# Sequence edits in a nanobody modelled against a bacterial ABM domain-containing protein

The target is a bacterial ABM domain-containing protein: MDQICLVVPVQPGKSDDAREFMDELEKSRMADYAASEERIGITKEVWFLAGTPGGDTLVAYIESDDFGEALTRFSGSQNDFDLWFKQRLADSTGVDLNNPPEMTLPELLSSYSSELSVA

The starting nanobody, numbered sequentially rather than by an antibody scheme, is: QVQLVESGGGLVQAGGSLTLSCVASGRLFGIIFMGWFRQAPGKEREFVAAITVAGGSTNYADSVKGRFTISRDDAKNTVYLQMNSLKPEETAVYYCAAVKISLFITDFDDLYYWGQGTQVTVSS

Computed backbone of the complex, before any changes:
């Protein structure tokens, strides 16, 4: 299992676009979102917006069986929801998940979950 | 690990034009957008324009829309700022920036790489 934090600075002036994107994801597109996550093997995904003096930054905590494989599947996907997600992320940050940059995954050293999560 | 070198600044009369250039070198993987900021004496650094690396989408501060144009030459890793109809209040040091994605938590300001700046002086 991979656990990672994706850190994506938001373009100046695009923070409201990012908030709207995440709100749509959770409220009006949750069924498509869940289906997409199941197709690519992501089991948990949490998005944050963090402010800094330099600008706002999106942070995503992601759990997956194999993040490299999940990213490969998502990158190659032509599913309408996946294309929408990739476009919305590109609109707010400039990230192109159709052509993701090569990145080295961090090594997981330790994790804790409450006993309810183990059940 | 990313170096940015600006050029093209100088003295210009009000209503004139300048083109700024920014050449990026080093470890360029993970850069998602580049742009220009400026800082006048005694003022905070402010956003001017940005362009995404993938797709080339542009974004401008309201104060420069219609007069400034940002563009990129991917083959040269160079970003340009065409500044037309310059006003005296646009006198500032102009900074190039490049911004990276990360797979781990870090000080978010460390994802911003800055050039040393180029002076633009607009005289009446």

All structures and binding effects described here are predicted by computation, and none is measured.

1. The edit F33L shortens a CDR1 side chain that lies against the target's Pro9, Val10, Gln11 and Pro12. Predicted affinity is lower than for the starting nanobody, which remains the parent sequence, the best design so far. Of those four residues, leucine reaches only Gln11. The broad face of an aromatic ring probably covers this proline-rich stretch better than a branched aliphatic group can.

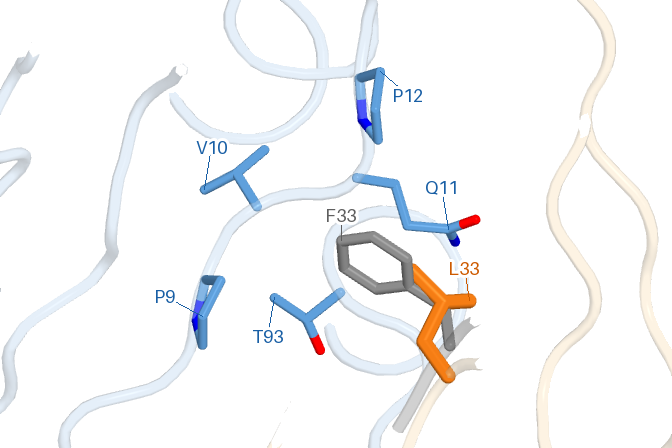
The F33L edit beside target residues Pro9 to Pro12 and Thr93, with the old side chain gray, the new one orange and the target's residues blue. Here and below, any dashes link polar atoms that lie close in one sampled model; the discussion ignores those that don't recur across predictions.

2. In F29D/G30S/N59L, the binder's Phe29 has no steady partner, Gly30 grazes target Pro101, and Asn59 in CDR2 hydrogen-bonds to the backbone of target Pro12 while touching Lys14. The calculation finds little difference, so the parent sequence stands. Asp29 forms a backbone hydrogen bond with target Glu102 but brings two negative charges close together. Ser30 makes only slight contact, and Leu59 trades its predecessor's hydrogen bond for nonpolar contact with Pro12. Gains and losses may cancel.

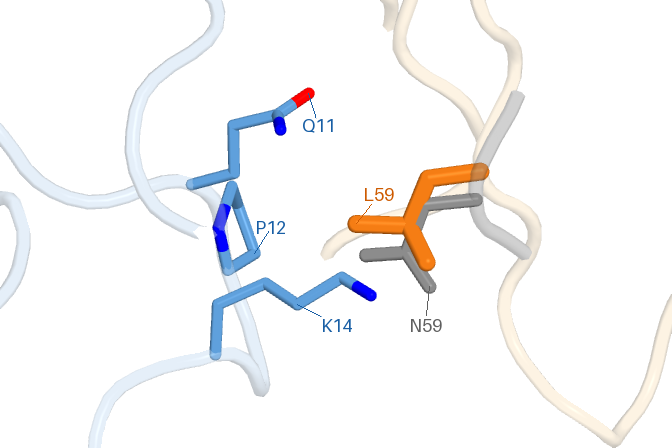
The N59L edit with target Gln11, Pro12 and Lys14.

3. The mutant F29D/I105L replaces the unengaged Phe29 together with Ile105 of CDR3, which rests on target Cys5. The pair is predicted to stabilize the complex and becomes the parent sequence. Leu105 keeps Cys5 and adds target Val59, while Asp29 only brushes target Glu102. The binder's Leu103 also gains a backbone hydrogen bond with Cys5. Leucine branches farther from the backbone than isoleucine and may fit this strand surface better, although neither edit is tested alone.

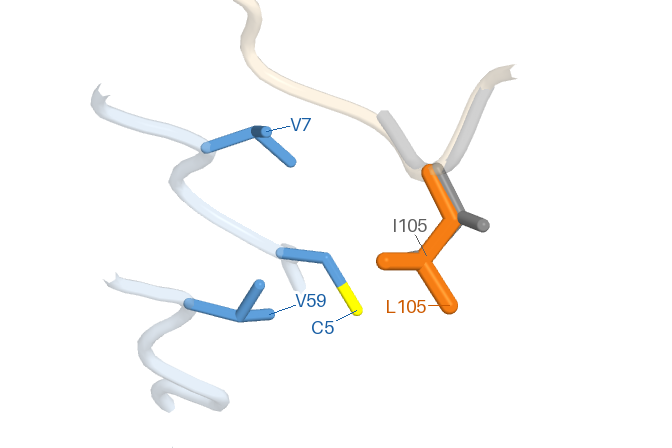
The I105L edit with target Cys5, Val7 and Val59.

4. L103F enlarges a CDR3 residue that bonds through its backbone to target Cys5 and touches the target's Phe67, Met103 and Leu105. This edit is computed to be unfavorable and is dropped. The ring spreads over target Ile4, Leu6 and Met103 to Pro106, but loses Phe67 and the Cys5 bond. Nearby, the binder's Ile101 leaves target Leu6 and Val95. In this sequence context, the ring seems to gain surface at the expense of the surrounding fit.

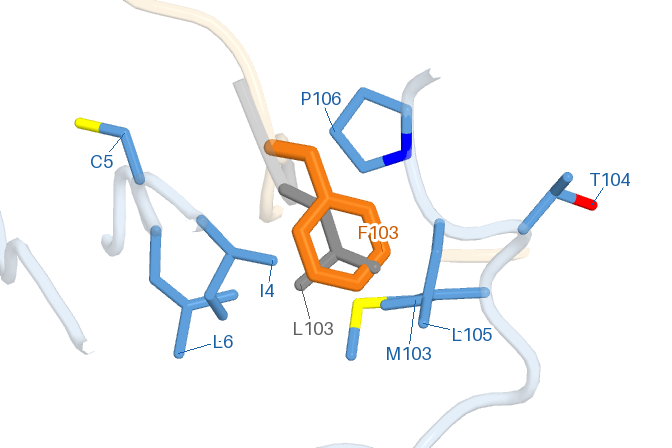
The L103F edit with target Ile4 to Leu6 and Met103 to Pro106.

5. L103R/F108V alters the same leucine along with Phe108, whose ring in CDR3 spans the target's Val7, Ala50, Thr52, Thr57 and Val59. The calculation strongly disfavors the mutant and gives no reliable binding geometry, so it is discarded. Arginine would put a charge among nonpolar groups, and valine would leave much of the ring's footprint uncovered. Either could be responsible.

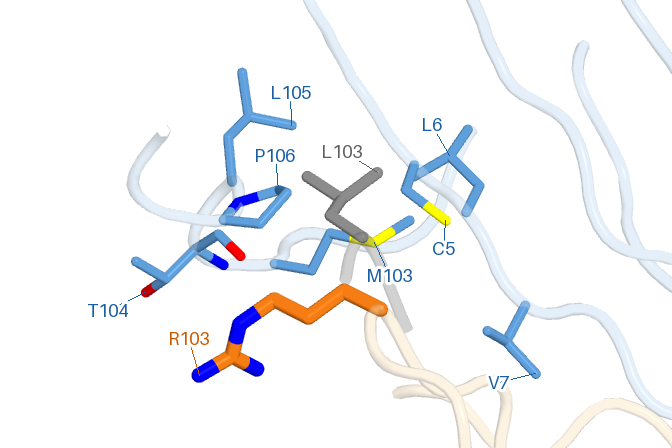
The L103R edit with target Cys5 to Val7 and Met103 to Pro106.

6. The edits D109G/Y112N affect two lightly engaged CDR3 residues: Asp109 skims target Thr52, and Tyr112 skims target Pro9, Val10, Gly54 and Gly55. They are predicted to destabilize the complex severely and are not kept. The nanobody can no longer be placed with confidence, which the loss of such slight contacts does not explain. One possibility is that these residues support the shape of CDR3, which a flexible glycine could loosen.

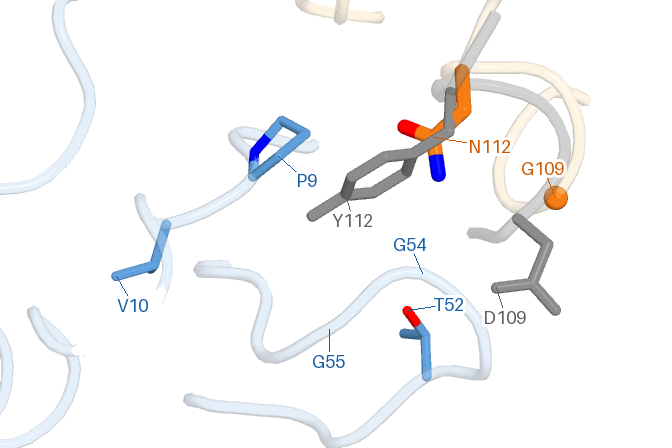
The Y112N and D109G edits with target Pro9, Val10, Thr52, Gly54 and Gly55.

7. K100S removes a long, charged CDR3 side chain that has only marginal contact with target Pro9. The calculation favors the mutant, making it the new parent sequence. Ser100 is also marginal, lying near target Val7 and Pro9, while the binder's Ile101 exchanges target Leu6 for Pro101. These contacts offer no clear explanation, though a small neutral residue may be easier to accommodate here than lysine.

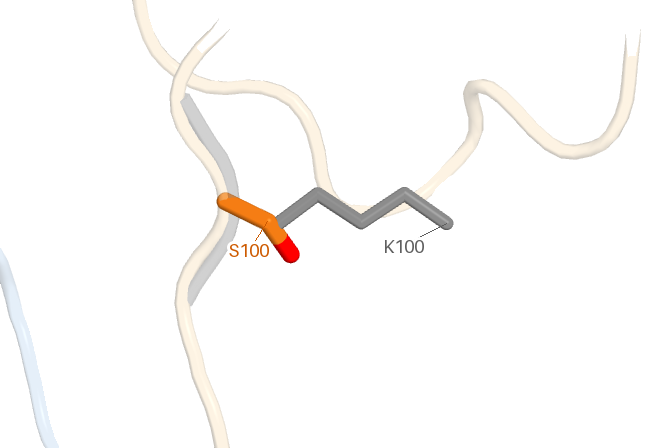
The K100S edit, with no target residue close enough to be drawn.

8. L103F/F104H changes two CDR3 neighbors that both form backbone hydrogen bonds with target Cys5, with Leu103 also touching the target's Met103 and Leu105. The mutant has lower predicted affinity and is set aside. Phe103 meets target Leu6 and Met103, and His104 meets target Pro106, but both Cys5 bonds disappear. The binder's Leu105 and Phe108 also lose target Val59 and Thr57, respectively. Poorer pairing of CDR3 with the target strand is a plausible cause.

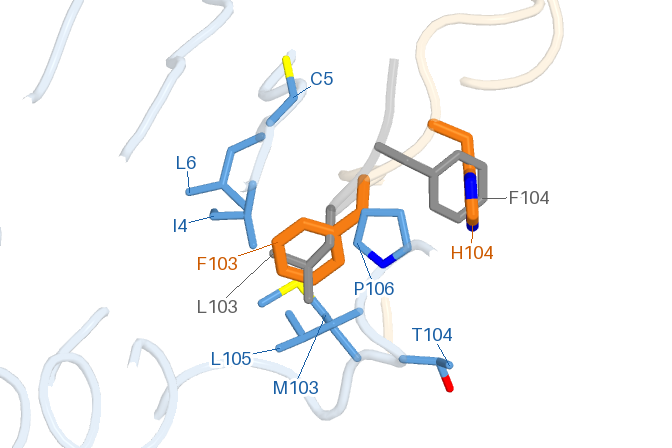
The L103F and F104H edits with target Ile4 to Leu6 and Met103 to Pro106.

9. In A54S/N59L/F104H, the binder's Ala54 in CDR2 touches target Asp96, while Asn59 and Phe104 bond to the backbones of target Pro12 and Cys5, respectively. Predicted affinity is essentially unchanged, and the parent sequence is retained. The hydroxyl of Ser54 allows a hydrogen bond to Asp96, whereas Leu59 gives up the Pro12 bond and leans on target Lys14. His104 touches target Pro106 and keeps the Cys5 bond, so histidine need not break the strand pairing. One polar contact may simply offset another.

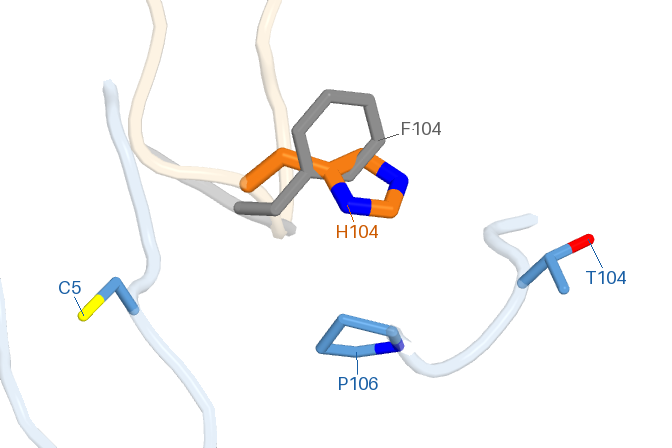
The F104H edit with target Cys5, Thr104 and Pro106.

10. A54S/I101M/L103F edits the alanine beside target Asp96, the isoleucine on target Val8 and Pro101, and the leucine that bonds to target Cys5 and touches target Met103 and Leu105. The combination is computed to be favorable and is carried forward as the parent sequence. Ser54 again bonds to Asp96, and Met101 extends its contacts to target Leu6 and Val95. Phe103 gives up the Cys5 bond but settles among the target's Leu6, Phe67, Leu71, Pro101 and Met103. The binder's Asp29 also gains a hydrogen bond to the backbone of target Glu102. Since L103F is disfavored in mutants 4 and 8, flexible methionine may let the ring seat more deeply than rigid isoleucine does, but the three edits share the credit.

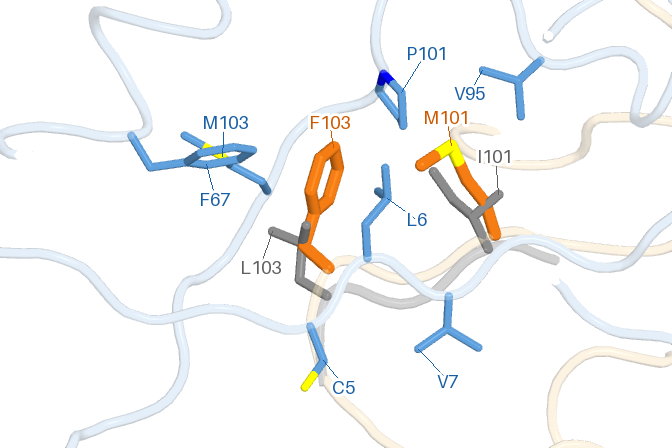
The L103F and I101M edits with target Cys5 to Val7, Phe67, Val95, Pro101 and Met103.

11. G30V/T52Q/S102F adds bulk in all three binding loops, where Gly30 grazes target Pro101, Thr52 rests on target Gly94, and Ser102 pairs its backbone with target Val7. The mutant is computed to be highly unfavorable and is abandoned. No dependable model of the complex emerges. Crowding is a reasonable guess, since all three original residues are small, but it cannot be assigned to one site.

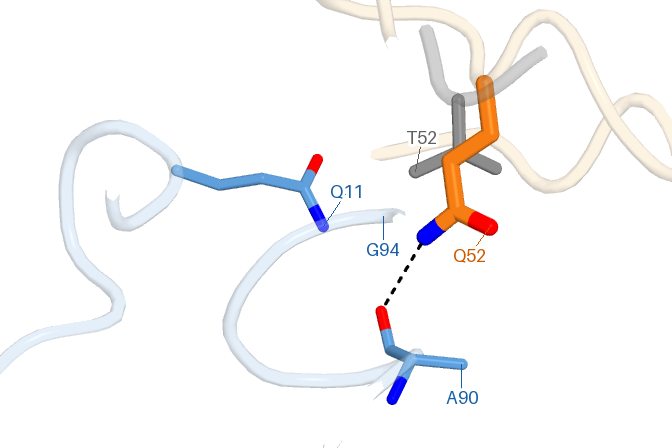
The T52Q edit with target Gln11, Ala90 and Gly94.

12. The mutant F103W/F108W/Y112L replaces three CDR3 rings: Phe103 in the pocket by target Phe67 and Leu71, Phe108 on the strands around target Val7, and Tyr112 on target Pro9. Predicted affinity falls sharply, leaving the parent sequence in place. Trp103 no longer reaches target Leu71 or Pro101, Trp108 loses target Ala50 and Val59, and Leu112 lies by target Gly54 instead of Pro9. The binder's Asp29 also loses its partners. Tryptophan may be too large to seat at these sites, although the loss of the tyrosine could contribute.

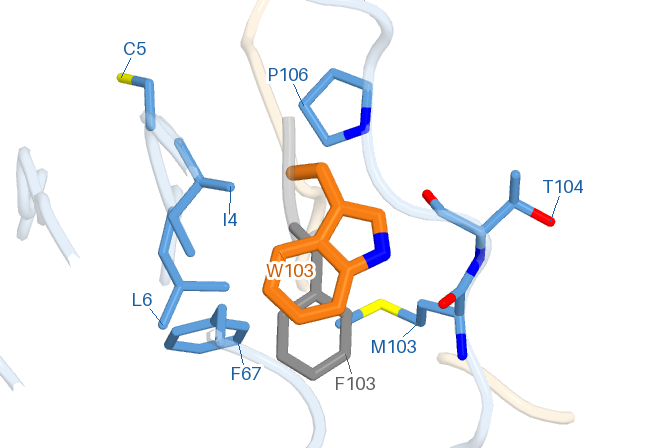
The F103W edit with target Ile4 to Leu6, Phe67, Met103, Thr104 and Pro106.

13. In A50S/F104K, the binder's Ala50 in CDR2 is just within reach of target Gln11, and Phe104 bonds to the backbone of target Cys5 while covering target Pro106. The pair is predicted to destabilize the complex and is not adopted. Ser50 gains a hydrogen bond to Gln11, and Lys104 keeps the Cys5 bond but loses Pro106. The binder's Tyr112 moves from target Pro9 to a bond with the backbone of target Gly54. Ring contacts with proline, which histidine at 104 also makes, may be worth more than the added hydrogen bonds.

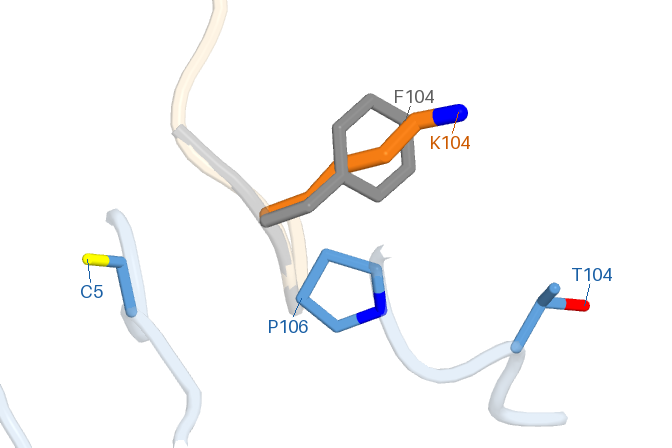
The F104K edit with target Cys5, Thr104 and Pro106.

14. M101I/S102G restores isoleucine where the binder's methionine touches target Leu6, Val8, Val95 and Pro101, and removes the serine side chain opposite target Val7. The calculation disfavors these edits, and the parent sequence stays. Gly102 preserves the backbone bond to Val7, but Ile101 retains only Val8. The binder's Phe103 loses target Phe67, and Asp29 loses its contacts. This supports the idea that Met101 and Phe103 fit together, though glycine's flexibility may also matter.

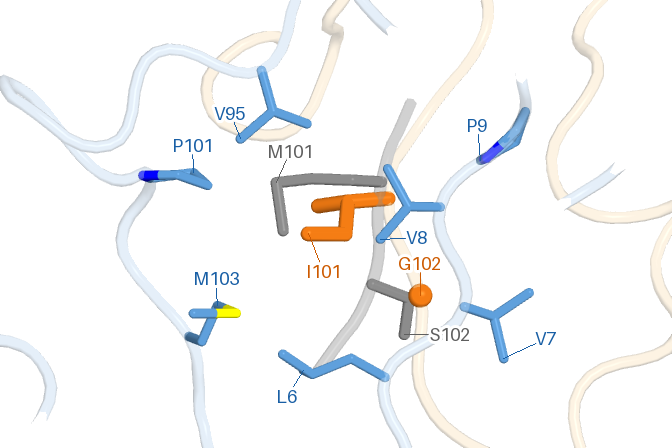
The M101I and S102G edits with target Leu6 to Pro9, Val95, Pro101 and Met103.

15. N59W places the largest side chain where the binder's asparagine bonds to the backbone of target Pro12. This single edit is predicted to destabilize the complex greatly and is dropped. The calculation cannot settle on a trustworthy bound arrangement. Mutants 2 and 9, carrying Leu59, lose the same bond with little net effect, so the bulk of tryptophan is the likelier problem.

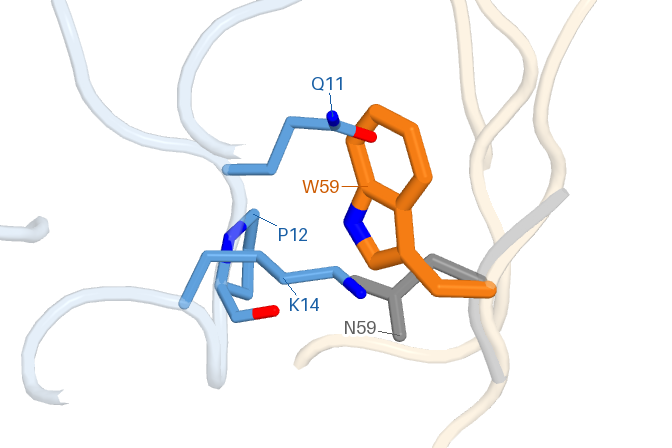
The N59W edit, overlaid on the parent's pose, with target Gln11, Pro12 and Lys14.

16. S102F/F104M edits the CDR3 residues whose backbones pair with target Val7 and Cys5, the second of which also covers target Pro106. Predicted affinity is much lower, and the mutant is not kept. Phe102 maintains the Val7 bond, but Met104 merely touches Cys5, losing both the bond and Pro106. The binder's Phe103 shifts from target Leu71 toward Ile4, Thr104 and Leu105, and Asp29 disengages. Both mutants carrying S102F fare very poorly, which suggests that bulk is unwelcome there, although the edit is never isolated.

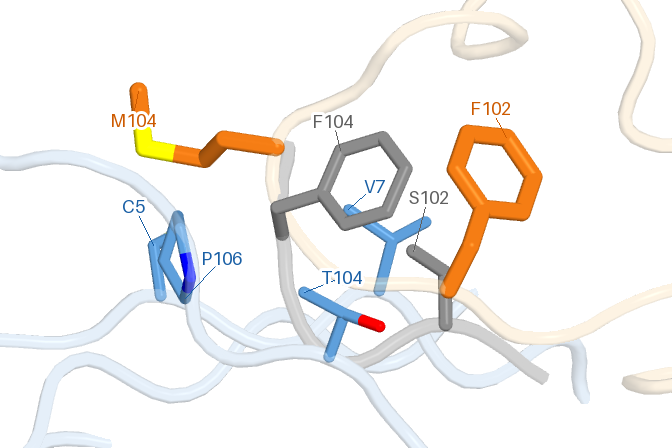
The F104M and S102F edits with target Cys5, Val7, Thr104 and Pro106.

The best design overall is mutant 10, which carries F29D/A54S/K100S/I101M/L103F/I105L relative to the start. Its interface is modelled with confidence, and its predicted affinity is much higher than that of the starting nanobody.

Its sequence is: QVQLVESGGGLVQAGGSLTLSCVASGRLDGIIFMGWFRQAPGKEREFVAAITVSGGSTNYADSVKGRFTISRDDAKNTVYLQMNSLKPEETAVYYCAAVSMSFFLTDFDDLYYWGQGTQVTVSS

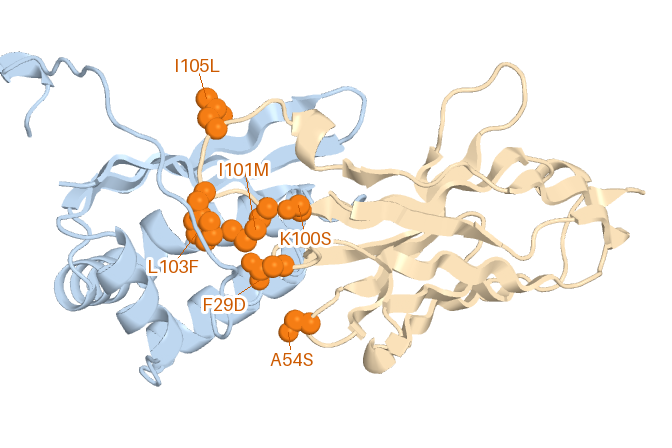
The whole final complex, with the target pale blue, the binder pale orange and the side chains that differ from the start shown as orange spheres.

For this target, the predictions favor a CDR3 that pairs with the Cys5 to Val7 strand through the backbones of binder residues 102 and 104, with a small side chain at 102 and a ring at 104 against target Pro106. Methionine at binder position 101 and phenylalanine at 103 are favored in combination, filling the nonpolar region lined by target Leu6, Val8, Phe67, Leu71 and Val95. The binder's Phe108, flanked by Leu105 and Leu111, covers the neighboring strand surface, while Phe33, Phe47 and Tyr112 cover the stretch from target Pro9 to Pro12.

Around this core, the predictions favor a small neutral residue at binder position 100 and accommodate short polar partners: Asp29 for the backbone of target Glu102, Ser54 for Asp96 and Asn59 for the backbone of Pro12. The clearest edits to avoid, each computed alone, are leucine at binder position 33, tryptophan at 59, and phenylalanine at 103 with no supporting change. On the weaker evidence of combined edits, the predictions also argue against charge at 103 or 104, bulk at 102, tryptophan at 103 or 108, a small residue at 108, and removal of Asp109 and Tyr112.